User: Which surface does this 75-residue minibinder cover on its target, the molybdopterin synthase sulfur carrier subunit from Actinomycetes?

Target: MVEIHYFAAARAAAGVSHEQIAAPATLGELLDTVAAEHSGTTEAGMNLGEVLDRCTFLVDGKNAERAATLTGATRVDVLPPFAGG

Starting binder: HDLWKEMNLAPEVSRDRYEIFRLLFLAFLRENAGSGMTAEQFVREFVRRFAEKYGVSPRRVRLLYRIGRRIAAAQ

The predicted pose of the binder on its target:
Amino acid sequence: MVEIHYFAAARAAAGVSHEQIAAPATLGELLDTVAAEHSGTTEAGMNLGEVLDRCTFLVDGKNAERAATLTGATRVDVLPPFAGG
Amino acid sequence: HDLWKEMNLAPEVSRDRYEIFRLLFLAFLRENAGSGMTAEQFVREFVRRFAEKYGVSPRRVRLLYRIGRRIAAAQ
Repeated sequence: MVEIHYFAAARAAAGVSHEQIAAPATLGELLDTVAAEHSGTTEAGMNLGEVLDRCTFLVDGKNAERAATLTGATRVDVLPPFAGG
Repeated sequence: HDLWKEMNLAPEVSRDRYEIFRLLFLAFLRENAGSGMTAEQFVREFVRRFAEKYGVSPRRVRLLYRIGRRIAAAQ
């Protein structure tokens, strides 16, 4: 099991702040699974899959790409971009 | 769609922005642990990567770096 945490726009689209989910082989598979399982949207009308395309991901606190394996992983963080000036 | 604008409209956005930054900053430290970089090299590399990735001004990123150092010291 892995705990996935959603922040900002990802939290809005997922409708929850975090959840436990069976860990598939890769991060990309996890993201595809959660994008299919959630039907919420942001105020701008973006679904979770659209939000995830713009996010940074951490697996156990380390930057990871979609190809990363989830063997032994306990936590995934979904971090949308934040603005600055 | 503009995720930046959405992040600023929700009541909890400043807490989430803080947590996003905290997690990214700690990930940067872990990635560069044992790298041999001086403090100045860490600052330059962090500012370069973060500003490029998120389209944030270098001045703003330098401010966030100082906040991140205080967060790390409190660990």

Reply: It covers a largely hydrophobic patch of strands, including target F7, L58 and L79, along with neighbouring loops and the C-terminal tail around F82. The binder lays its second helix across this patch, while its third and fourth helices meet the tail. All structures and outcomes discussed here are computed predictions that no measurement has verified.

User: The first step is D16I. Is it likely to hurt the interaction with the target?

Reply: Yes, it is predicted to hurt. Binder D16, in helix 2, rests against target F7 and A8, hydrogen-bonds to the A8 backbone and forms a salt bridge with target R11. Isoleucine can make neither polar interaction, which may be why the variant has no reliable binding pose. The starting design remains the running best.

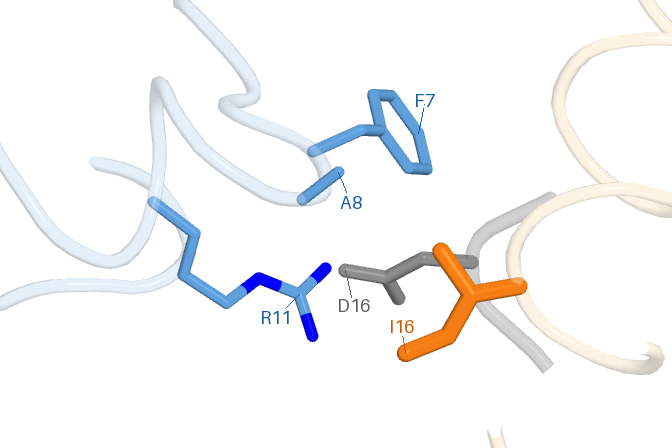
D16I is shown near target F7, A8 and R11, with the old side chain gray, the new one orange and target residues blue. These views use one predicted model apiece and draw its polar contacts as dashes; a bond that most other predictions lack is treated as absent in the text.

User: Does the M7S variant bind more tightly than the running best?

Reply: No, it is expected to bind about as tightly. Neither methionine nor serine at this helix 1 position keeps a contact with the target. A salt bridge appears between binder E12 and target R11, but without evident benefit, and the mutation is left behind.

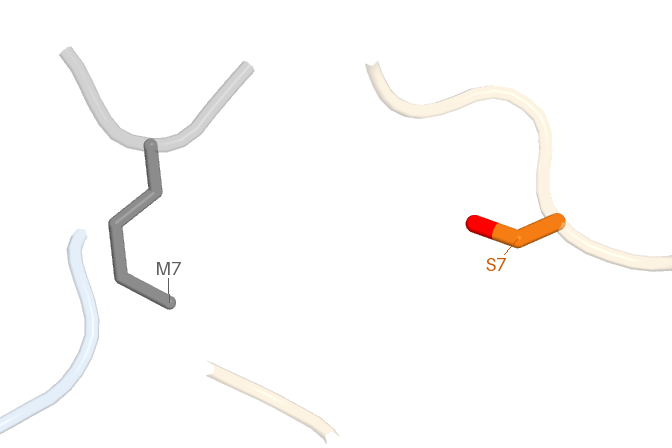
M7S is shown with the old binder laid onto the new pose and no target residue close enough to draw.

User: What happens to affinity when L23I is introduced?

Reply: Predicted affinity falls. Binder L23, in helix 2, nestles against target F7, D77 and L79, whereas the isoleucine variant cannot be placed with confidence. The side chains are equal in size and similarly hydrophobic, so shape is the likely cause: isoleucine branches nearer the backbone. Leucine stays.

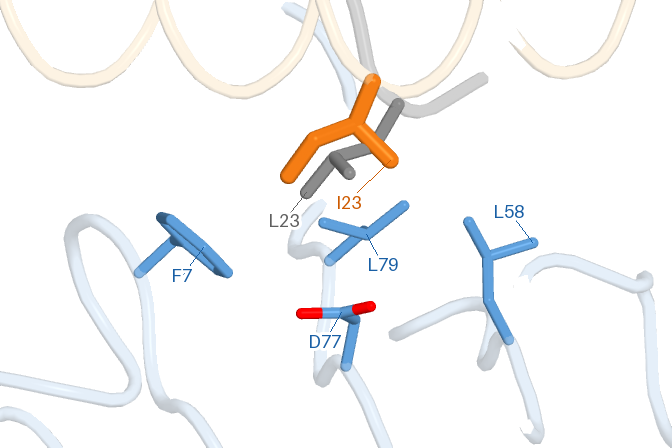
L23I is shown with target F7, L58, D77 and L79.

User: I'm tempted to drop W4L from the panel. Would that mean missing a better binder?

Reply: No, its modelled binding is about the same. This helix 1 position makes no lasting contact with the target as either tryptophan or leucine, so the running best keeps W4.

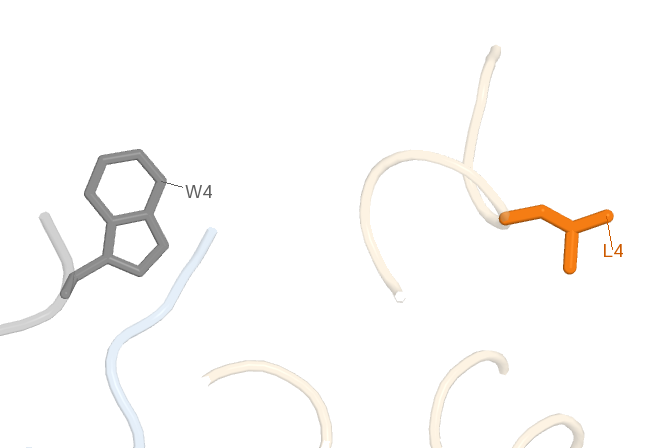
W4L is shown with the old binder overlaid on the new pose and no target residue within drawing range.

User: Explain whether F50E gains or loses affinity compared with the running best.

Reply: Neither; computed affinity is roughly conserved. Binder F50, in helix 3, lies against target F82, which glutamate only grazes, and binder R30 also stops packing against target G61. The contacts don't explain why these losses cost so little. The mutation is not carried forward.

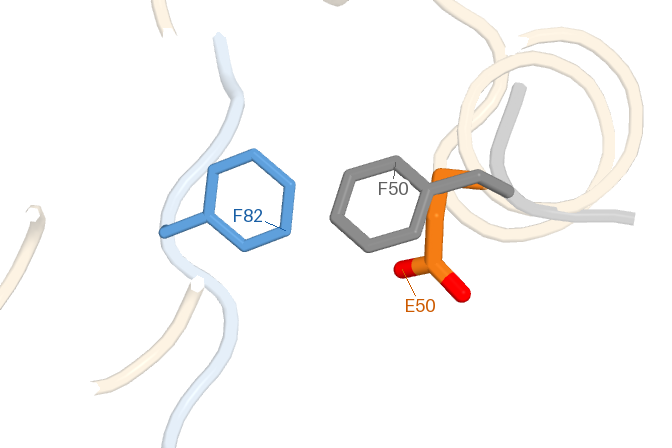
F50E is shown beside target F82.

User: Does I20E undermine what the running best already does well?

Reply: Yes, it undermines predicted binding. Binder I20, in helix 2, sits among target F7, L79 and F82, and with glutamate no dependable pose emerges. A carboxylate there would probably have to shed water with no polar partner to compensate, so isoleucine stays.

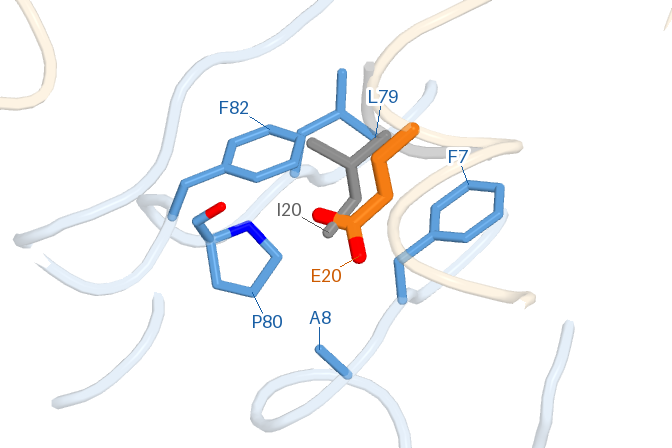
I20E is shown with target F7, A8, L79, P80 and F82.

User: Is L23W likely to hurt the interaction?

Reply: Yes, the predicted damage is large. Leucine's fit against target F7, D77 and L79 gives way to an uncertain pose, presumably because the indole ring is too bulky. Together with L23I, this suggests that binder position 23 needs a particular shape as well as hydrophobicity. The running best is unchanged.

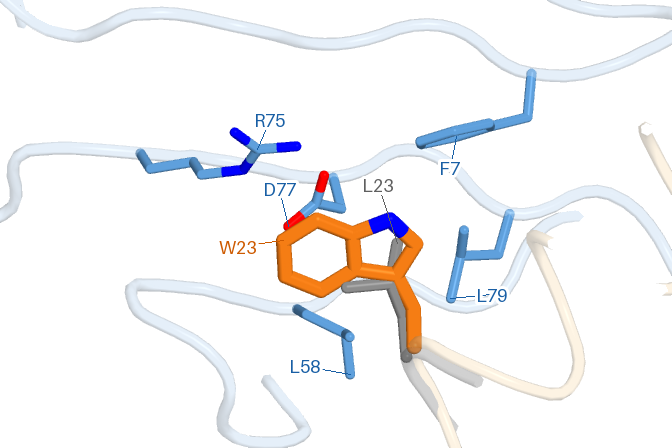
L23W is shown with target F7, L58, R75, D77 and L79.

User: Does the L24F variant bind more tightly than the running best?

Reply: No, it is predicted to bind less tightly. Binder L24, in helix 2, leans on target L79, but phenylalanine holds no consistent target contact. The rigid ring may be unable to settle where leucine does, and the mutation is set aside.

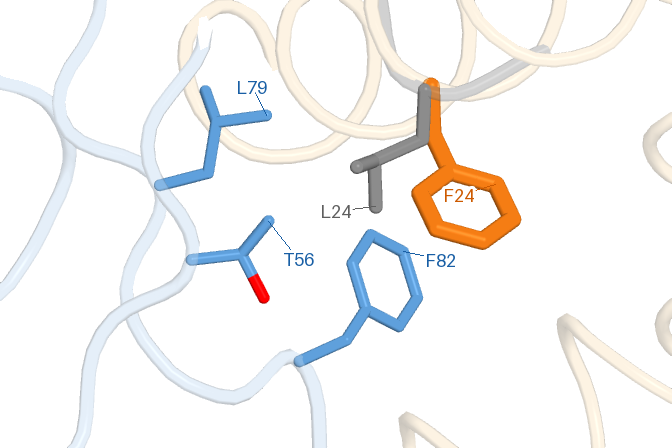
L24F is shown with target T56, L79 and F82.

User: What happens to affinity when V56L goes into the binder?

Reply: Predicted affinity rises sharply. Binder V56, in the loop between helices 3 and 4, only brushes target F82 and A83, while leucine packs against A83. In helix 2, binder I20 also gains contact with target P80, and binder L24 with target F82. The longer side chain plausibly reaches the target's tail and helps seat it. V56L joins the running best.

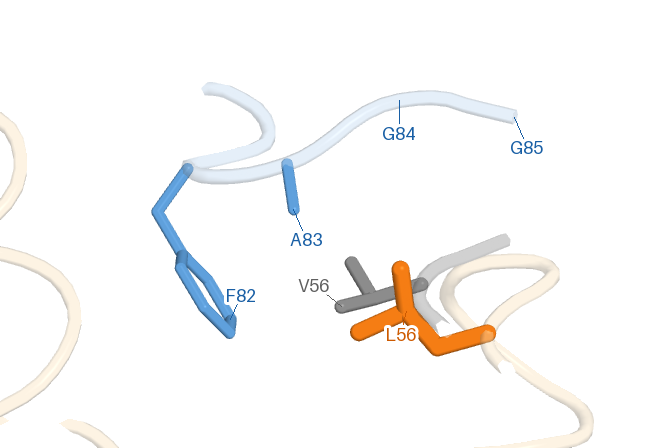
V56L is shown with target F82, A83, G84 and G85.

User: Would I miss a better binder by dropping K53T?

Reply: No, drop it; binding is expected to decline. In the running best, binder K53 reaches from helix 3 to hydrogen-bond with target T56. Threonine has no stable target contact, probably because it is too short to span the gap. Lysine stays.

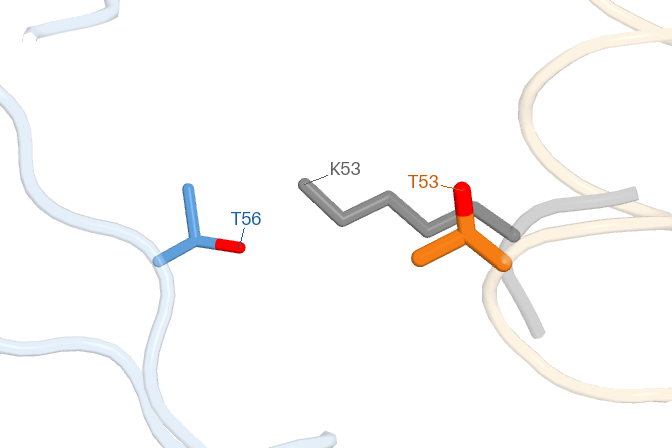
K53T is shown with target T56.

User: Explain whether the next step, R17Q, gains or loses affinity.

Reply: It gains predicted affinity. Binder R17, in helix 2, packs against target F82 and hydrogen-bonds to its backbone. Glutamine keeps the packing but bonds to the backbone of target A83 instead. Binder L56 picks up contact with target F82, while binder I20 and L24 lose theirs, and L24 also parts from target T56.

A shorter, neutral amide may suit the tail's exposed backbone, though such mixed changes don't fully explain the gain. The running best now carries R17Q/V56L.

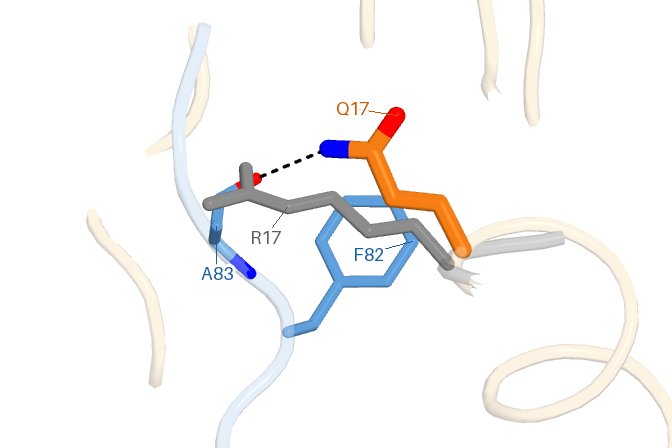
R17Q is shown with target F82 and A83.

User: Does D16T undermine what the running best does well?

Reply: Yes, modelled binding is far weaker. Threonine still touches target A8, but aspartate's hydrogen bond to the A8 backbone and its salt bridge with target R11 are gone. As with D16I, the likeliest cause is the missing carboxylate, for which a hydroxyl seems a poor substitute. Binder D16 stays.

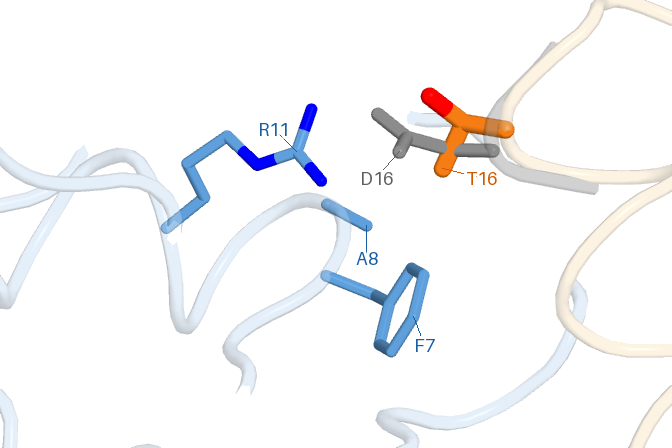
D16T is shown with target F7, A8 and R11.

User: Is E31K likely to hurt the interaction?

Reply: No, the predicted interaction stays about the same. Binder E31, late in helix 2, contacts target N63 and hydrogen-bonds to its side chain and backbone, whereas lysine makes no persistent contact. Those bonds may add little because water can replace them at the rim of the interface. The running best keeps glutamate.

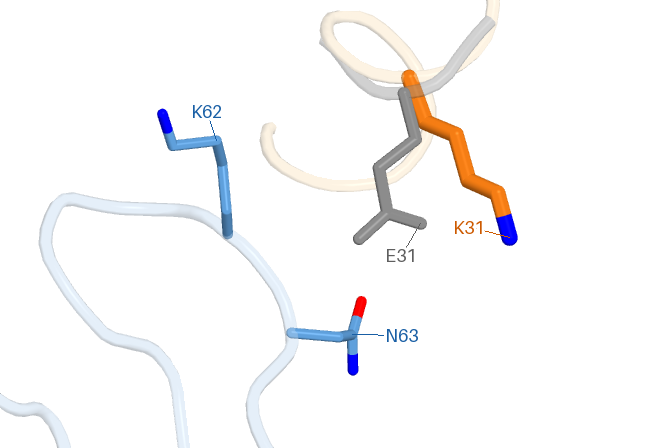
E31K is shown with target K62 and N63.

User: Does the L56W variant bind more tightly than the running best?

Reply: No, it is predicted to bind far less tightly. Like leucine, tryptophan in this binder loop lies against target F82. It also reaches target G84, and binder L24 regains contact with target T56, so the contacts alone don't explain the loss. Perhaps valine is too small here and tryptophan too large to fit without strain. Leucine is retained.

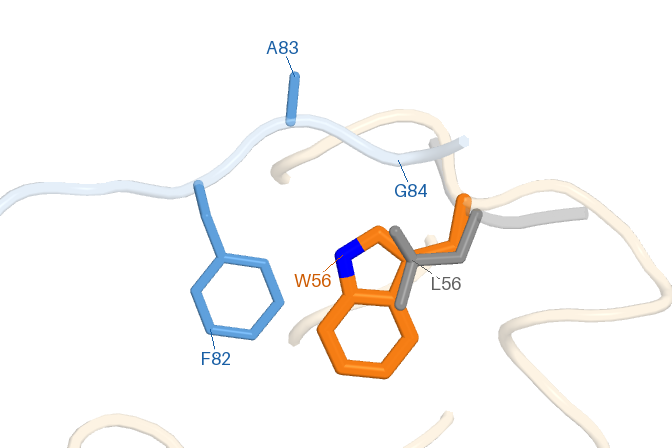
L56W is shown with target F82, A83 and G84.

User: What happens to affinity with L24Q?

Reply: Computed affinity rises. Binder L24 touches only target L79, while glutamine packs against both L79 and target T56, and binder I20 recovers its contact with target F82. A slender, flexible side chain with a polar tip may suit this border between a hydrophobic and a polar residue better than leucine or the stiff ring of L24F. The mutation is carried forward.

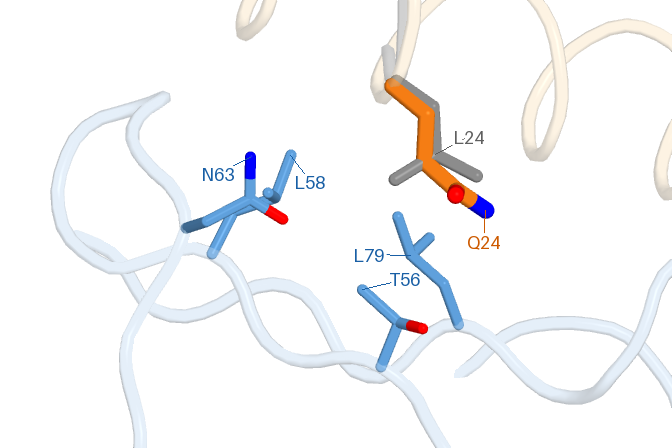
L24Q is shown with target T56, L58, N63 and L79.

User: I'm tempted to drop Y54L. Would I be missing a better binder?

Reply: No, drop it; predicted binding declines steeply. Binder Y54, in helix 3, covers target P81 and F82, but leucine reaches only F82. Binder Q24 trades its packing against target T56 for a hydrogen bond, and binder E31 loses its packing and backbone bond with target N63. Aromatic rings stack well on proline, so losing P81 plausibly matters, though the wider shifts may contribute. Tyrosine stays.

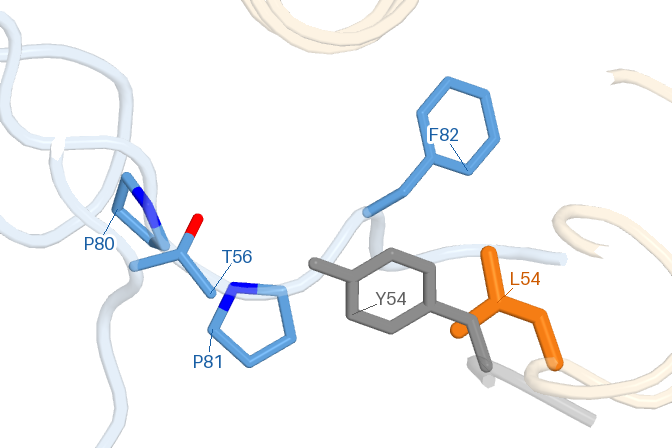
Y54L is shown with target T56, P80, P81 and F82.

User: Which design comes out best overall?

Reply: The R17Q/L24Q/V56L variant, which is predicted to bind far better than the starting design and has a confidently modelled interface.

Final binder: HDLWKEMNLAPEVSRDQYEIFRLQFLAFLRENAGSGMTAEQFVREFVRRFAEKYGLSPRRVRLLYRIGRRIAAAQ

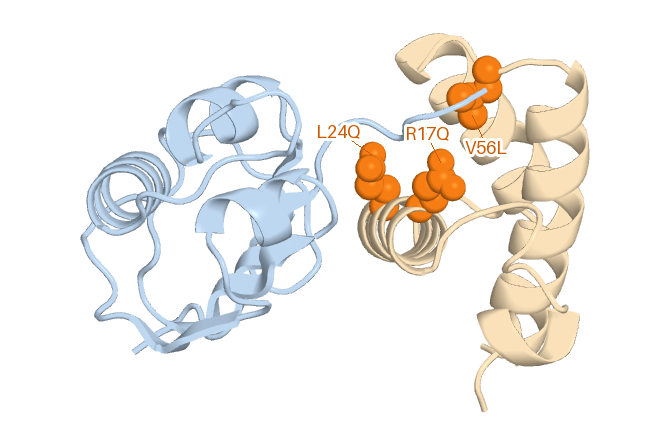
The whole final complex is shown with the target pale blue, the binder pale orange and the side chains changed by R17Q/L24Q/V56L as orange spheres.

User: What does this target want from a binder?

Reply: Along helix 2, the predictions favor aspartate at binder position 16 for target R11 and the A8 backbone, hydrophobic isoleucine at 20 for target L79, P80 and F82, and leucine at 23 for target F7, D77 and L79. Beside them, they favor glutamine at 17, against target F82, and at 24, across target T56 and L79.

From helix 3 and the following loop, they favor a long hydrogen-bond donor, binder K53, for target T56, and an aromatic Y54 and mid-sized L56 to hold the target's tail around P81 and F82. Binder positions 4, 7, 31 and 50 appear tolerant of the mutation tried at each.

The predictions argue against removing the carboxylate at 16, putting one at 20, reshaping the leucine at 23, shortening 53 or losing the ring at 54. They also disfavor bulky aromatics at 23, 24 and 56, even where the larger side chain touches more of the target.